Biochemist: The target is the rubredoxin-type Fe(Cys)4 protein from Desulfocurvibacter africanus.

Target sequence: MTEKTSENMRQALADTSLEAARNSVLAKLAQKSERPNAARLLKALALADEAQARRILALARGKLGGLDDGLRDLAQRKAQEDALRLKQEQALAEGRATEAALFGQILQAGRSHAELLTDPDKSPPVLFVCQICGYLIHTEAPENCPVCQAVRERFDKVE

Starting minibinder: NKSKSFKKKILKQFKKFLKEQLKDAKKIFKNPKDIKEIKKEMKKALKQFKKAIKKIKNKESKKGQEKLKKLLLKFVSYMMSFTQEILDDD

Co-folded model of the target and the binder:
Amino acid sequence: MTEKTSENMRQALADTSLEAARNSVLAKLAQKSERPNAARLLKALALADEAQARRILALARGKLGGLDDGLRDLAQRKAQEDALRLKQEQALAEGRATEAALFGQILQAGRSHAELLTDPDKSPPVLFVCQICGYLIHTEAPENCPVCQAVRERFDKVE
Amino acid sequence: NKSKSFKKKILKQFKKFLKEQLKDAKKIFKNPKDIKEIKKEMKKALKQFKKAIKKIKNKESKKGQEKLKKLLLKFVSYMMSFTQEILDDD
């Protein structure tokens, strides 16, 4: 691929990934607003965006390195806590408690991800993921998430 | 006195958060029952926050200030989760 095409592919990946998340949120808002046709459409659009993002990544697989390189890079990124801690402190100093709490949740959930990424082939056969903040635990879905206090019913089982 | 000022700052931040969260919730939630439920939980959370602040000893110290910050973030996280759970509830 040319240099320009490589840049365009990175942008397309970013755009489709952002739109998938955005449309998932809009679908929930439409559902809560009792607009079921709009909600159905937005759910479908989120799925379409995800498919496009995966297809772009599949094409780029050889240029991103193998699985081992990808796991190593992911573990390294999840282990970086200092930047998130600084962002949380800055938000708190500005009186932005919502953003400070969000940075803290990302940091704490990421710590739980990093712990399992040290040896991914020894990851337990069942995992539980908090739908609200992304906290990951392998023993049992707790009564309340230790990061965001969401109830047990908000944990998704992954097996 | 420094602890008194810091405690007041932390409480003010939580109250500001609750006001902003309610303002946003009114834009999102069409059903007045949802707004009523959120308001009720906010009142409960504020009472519990004030009680928890009283239990923190040595509010003037660096350690006390860190406990107050952690307490603020815990309660903010709870209310964010509560409102998100209502949004996600079908």

Structural biologist: Every structure and outcome here is computed, and none has been confirmed by experiment.

Biochemist: D88L replaces the binder's Asp88, in helix 3, which forms a salt bridge with the target's Lys28. Keep or toss?

Structural biologist: Either; predicted binding is about the same, so the starting design stays. Leucine still rests against Lys28, and nonpolar contact may offset the lost charge pairing.

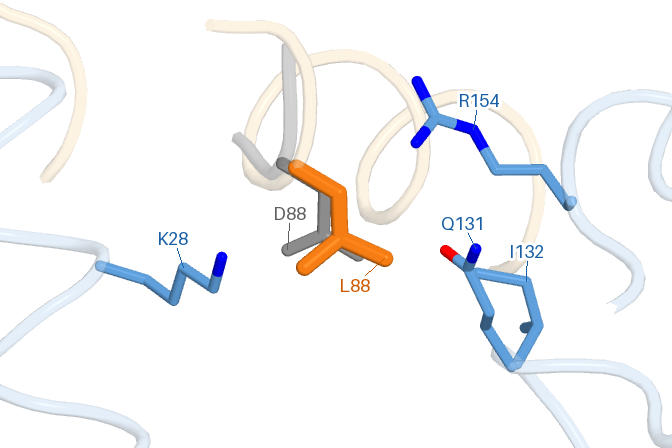
D88L is shown with the old side chain gray, the new one orange, and target Lys28, Gln131, Ile132 and Arg154 blue. Throughout, dashed lines are the polar contacts of just the one model drawn; some don't hold up in repeat predictions, and the text doesn't count them.

Biochemist: D88Y swaps the same aspartate for tyrosine. Does binding improve over the start?

Structural biologist: No, it is predicted to be on a par. Tyrosine reaches the target's Lys28, Gln131, Ile132 and Arg154. Its backbone gains a hydrogen bond to Arg154 while that of binder Glu85 loses one, so the changes may cancel.

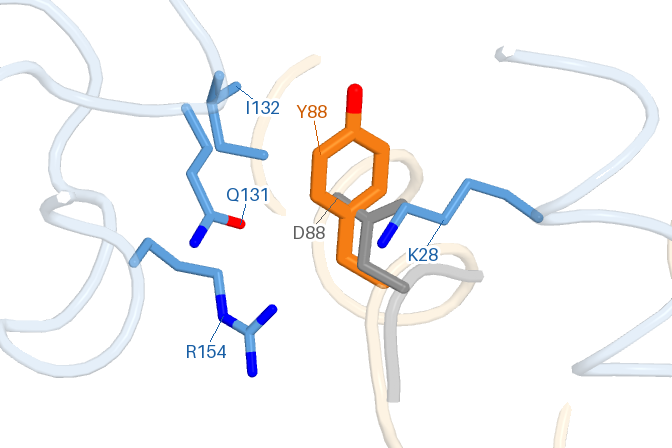
D88Y is shown with target Lys28, Gln131, Ile132 and Arg154.

Biochemist: K74G removes a helix 3 lysine that lies against the target's Gln149. Tighter or looser?

Structural biologist: Neither, in the prediction. Glycine hardly reaches Gln149, suggesting that this contact matters little.

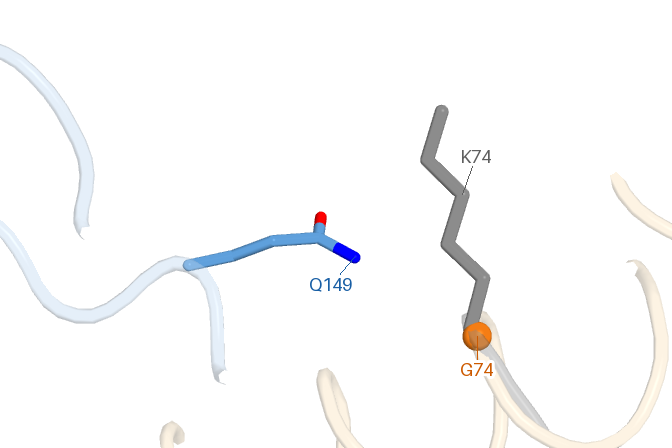
K74G is shown with target Gln149.

Biochemist: In helix 3, Leu73 touches the target's Gln88, Ala100 and Ala101, and Val76 its Ala97 and Ala101. Is binding preserved, improved or reduced by L73W+V76I?

Structural biologist: Predicted binding is reduced. Tryptophan adds the target's Leu92 and Ala97, while isoleucine keeps valine's partners. This alanine-rich helical surface may fit too closely for extra bulk, though neither substitution can be blamed alone.

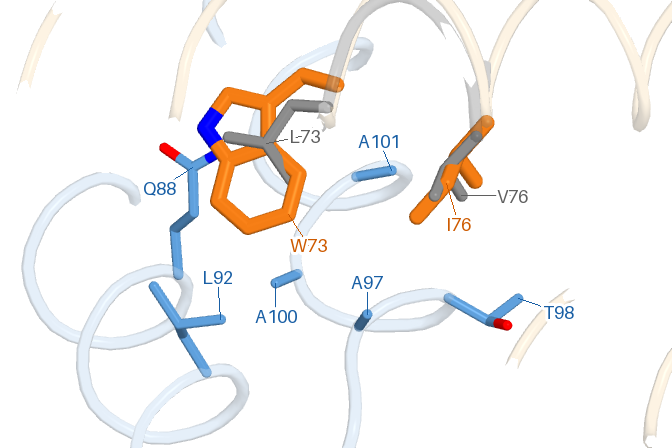
L73W+V76I is shown with target Gln88, Leu92, Ala97, Ala100 and Ala101.

Biochemist: Suppose I say that V76M, at the same valine facing target Ala97 and Ala101, impairs recognition. True?

Structural biologist: True, predicted recognition is far worse. The variant cannot be placed reliably, so there are no contacts to interpret. Both variants enlarging position 76 fare worse, which hints at limited room.

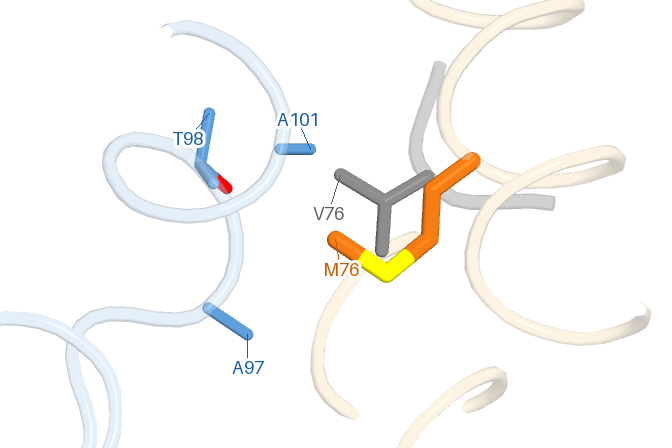
V76M is shown with target Ala97, Thr98 and Ala101.

Biochemist: K30Q changes a loop lysine touching the target's Ser33. Does the binder stick better?

Structural biologist: No, modelled binding stays roughly where it was. Glutamine also meets Ser33, so the charge seems dispensable.

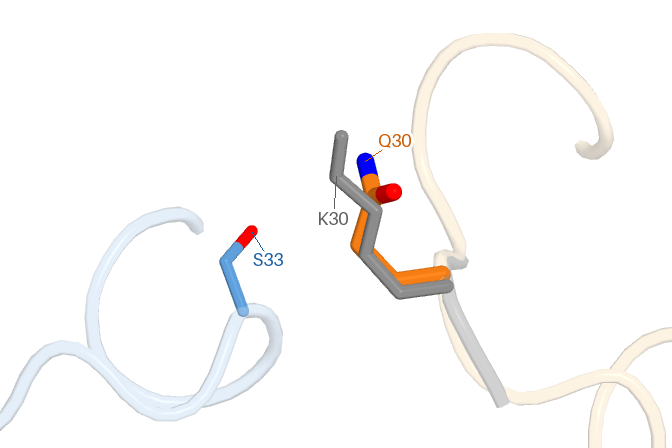
K30Q is shown with target Ser33.

Biochemist: Phe17, in binder helix 1, touches the target's Thr98. Glu85, in helix 3, contacts its Ala150 and Arg154 and hydrogen-bonds to its Val151 backbone. F17A+E85Q: keep or toss?

Structural biologist: Keep; predicted binding improves, making this the best design so far. Gln85 retains those contacts and adds target Ile132. Ala17 only grazes the target, while binder Gln21 and Val76 now reach Thr98, Gln21 with a hydrogen bond. Removing the ring may let them settle in, and an amide can donate a hydrogen bond to backbone oxygen, but the credit cannot be divided.

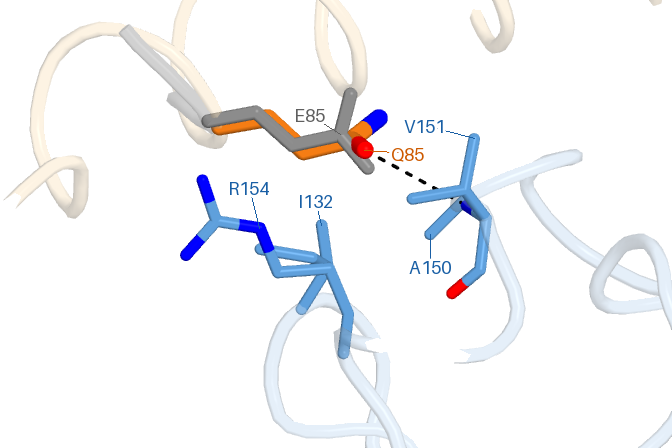
E85Q is shown with target Ile132, Ala150, Val151 and Arg154.

Biochemist: Y78R replaces a helix 3 tyrosine resting on the target's Gln149. Does it improve on the best design so far?

Structural biologist: No, computed binding is comparable. Arginine also lies against Gln149, so a ring appears unnecessary.

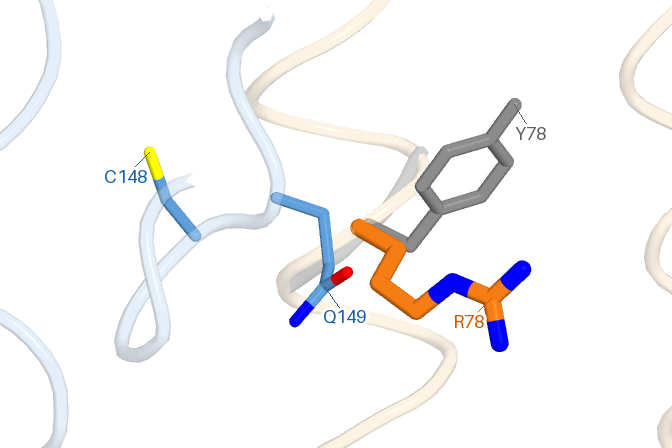
Y78R is shown with target Cys148 and Gln149.

Biochemist: Lys4, in a loop near the binder's N-terminus, has no consistent target contact. Tighter or looser after K4S?

Structural biologist: Neither is expected. Serine makes no lasting contact either. Binder Ser77 gains a hydrogen bond to the target's Val147 backbone, without evident benefit.

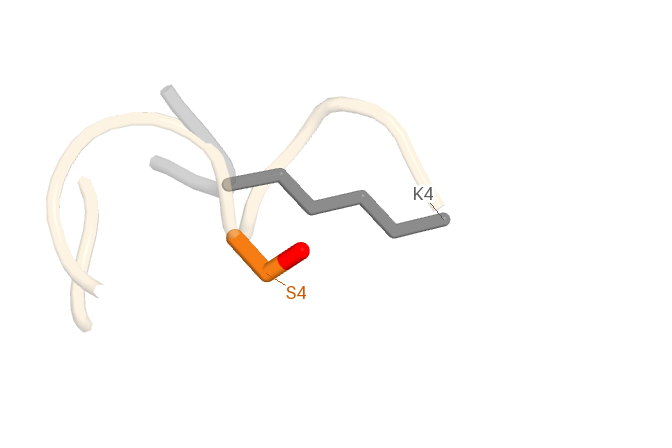
K4S is shown with no target residue close enough to draw.

Biochemist: D89S removes a loop aspartate's salt bridge to the target's Arg154. Is binding preserved, improved or reduced?

Structural biologist: Preserved, in the prediction. Serine hydrogen-bonds to the target's Lys32 instead, which may compensate.

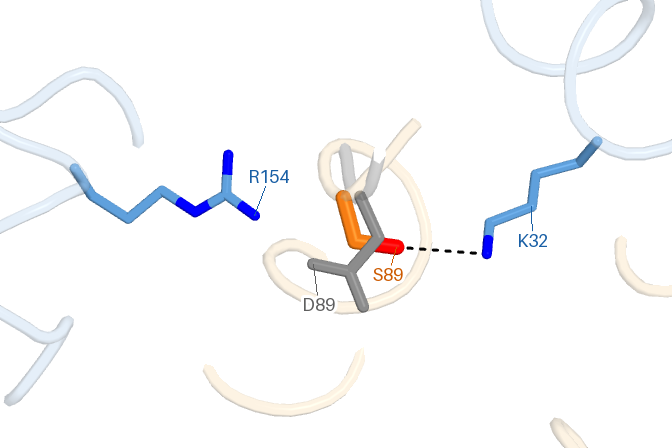
D89S is shown with target Lys32 and Arg154.

Biochemist: A17L+Q85D changes the alanine grazing target Ala97 and Thr98, and the glutamine bonded to the target's Val151 backbone. Is it true that this impairs recognition?

Structural biologist: True, predicted recognition falls sharply, and no trustworthy arrangement emerges. Aspartate is shorter and lacks the amide donor, while leucine might crowd Thr98. Either could be responsible.

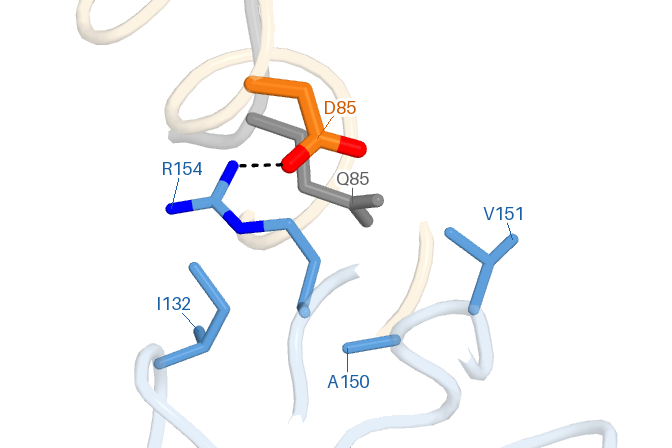
Q85D is shown with target Ile132, Ala150, Val151 and Arg154.

Biochemist: D88L again removes the salt bridge to target Lys28, now alongside F17A+E85Q. Does this variant stick better?

Structural biologist: Yes, predicted binding improves, and it becomes the best design so far. Leucine lies against the target's Lys28 and Arg154, plausibly along their nonpolar stems, although binder Gln85 loses its backbone hydrogen bond to Arg154. The same substitution is neutral in the starting design, so its value appears to depend on the earlier pair.

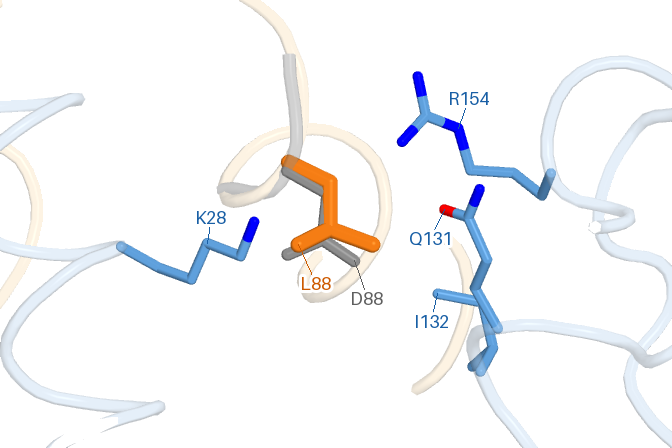
D88L is shown with target Lys28, Gln131, Ile132 and Arg154.

Biochemist: In helix 3, Leu72 touches the target's Ala97, and Gln85 its Ile132, Ala150, Val151 and Arg154. L72S+Q85V: keep or toss?

Structural biologist: Toss; modelled binding is far worse. Ser72 has no stable contact, and Val85 keeps only Ile132, losing the hydrogen bond to Val151. Lost packing, lost bonding or both could explain the drop.

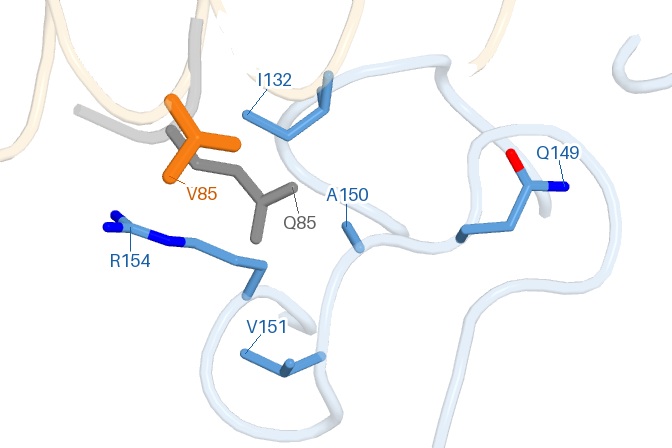
Q85V is shown with target Ile132, Gln149, Ala150, Val151 and Arg154.

Biochemist: K30P replaces the loop lysine, which now only brushes target Ser33. Is binding better than in the best design so far?

Structural biologist: No, it is predicted to be level. Proline meets the target's Lys32 and Ser33, and the loop seems to tolerate its rigidity.

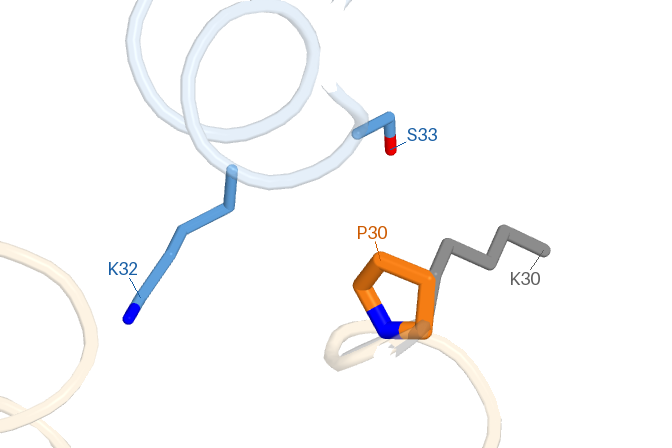
K30P is shown with target Lys32 and Ser33.

Biochemist: Binder Ala17 skims the target's Ala97 and Thr98, while Leu87, in helix 3, sits against its Lys28, Leu29 and Lys32. Tighter or looser after A17M+L87H?

Structural biologist: Much looser, by prediction. Histidine keeps only Leu29, methionine scarcely reaches Thr98, and binder Gln21 loses its hold on Thr98. A polar ring may suit leucine's site poorly, and methionine may displace Gln21, but the effects are not separated.

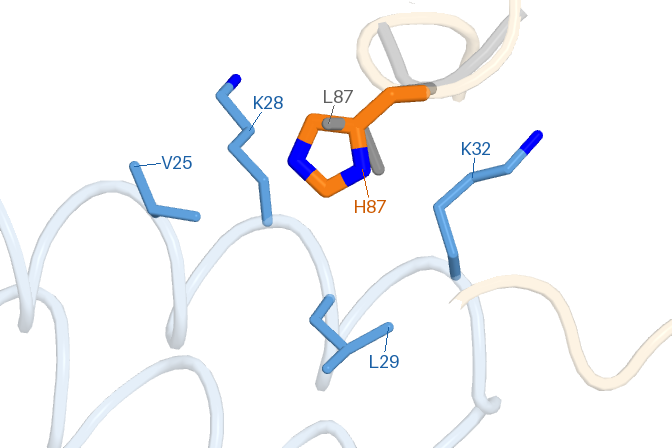
L87H is shown with target Val25, Lys28, Leu29 and Lys32.

Biochemist: S77G removes a helix 3 serine that hydrogen-bonds to the target's Gln105. Is binding preserved, improved or reduced?

Structural biologist: Predicted binding is improved, giving a new best design so far. Glycine only brushes target Ala101 and Gln105, while binder Met80 regains target Thr98, and binder Leu73 and Val76 lose some packing. The helix may seat differently without the side chain, but the contacts do not clearly explain the gain.

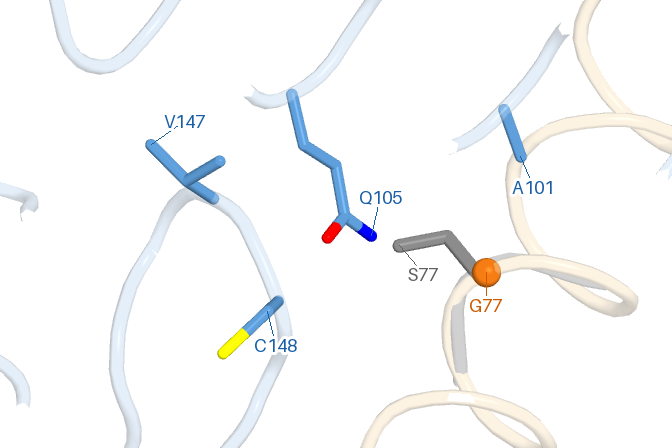
S77G is shown with target Ala101, Gln105, Val147 and Cys148.

Biochemist: Ile86, in helix 3, hydrogen-bonds through its backbone to the target's Lys32. I86V impairs recognition: true or false?

Structural biologist: False; predicted recognition holds steady, and isoleucine stays. Valine keeps that bond, presumably because it needs no particular side chain.

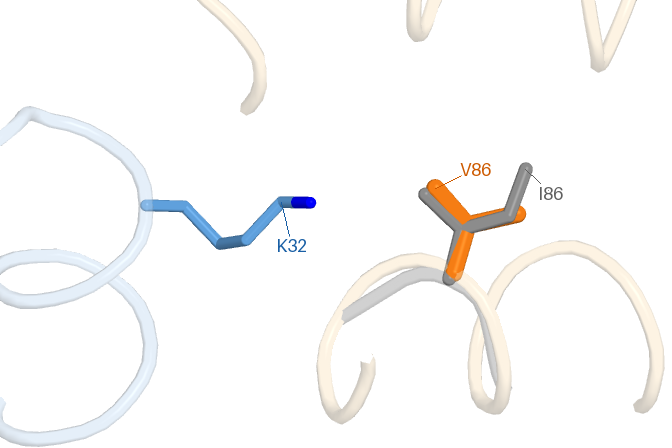
I86V is shown with target Lys32.

Biochemist: Which design is best overall?

Structural biologist: The one carrying F17A+S77G+E85Q+D88L, predicted to bind far better than the start, with a confidently modelled interface.

Final sequence: NKSKSFKKKILKQFKKALKEQLKDAKKIFKNPKDIKEIKKEMKKALKQFKKAIKKIKNKESKKGQEKLKKLLLKFVGYMMSFTQQILLDD

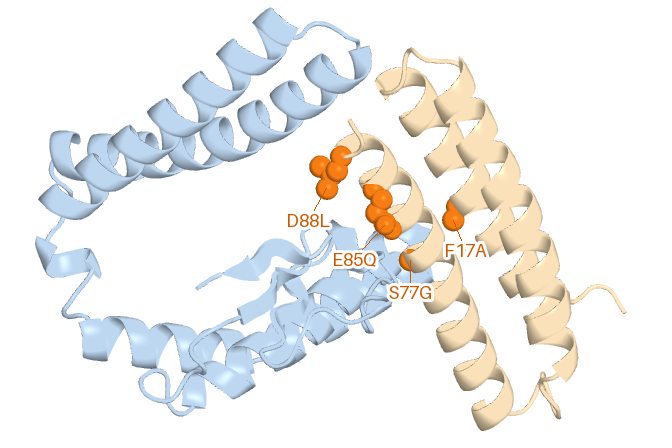
The final complex is shown with the target pale blue, the binder pale orange, and side chains differing from the start as orange spheres.

Biochemist: What does this target want from a binder?

Structural biologist: The predictions favor an interface carried mainly by helix 3. Nonpolar Leu72, Leu73, Val76 and Met80 cover the target's helical surface from Ala97 to Leu102, with glycine preferred over serine at binder position 77. Glutamine at 85 bonds to the target's Val151 backbone and is favored together with a small residue at 17, which may let binder Gln21 reach target Thr98. Leucines at 87 and 88 suit the target's patch around Lys28, Leu29 and Arg154.

Binder positions 4, 30, 74, 78, 86 and 89 tolerate the substitutions tried, without gain. The predictions argue against methionine at 76 and, less certainly because they come in pairs, against extra bulk at 17 or 73, serine at 72, aspartate or valine at 85, and histidine at 87.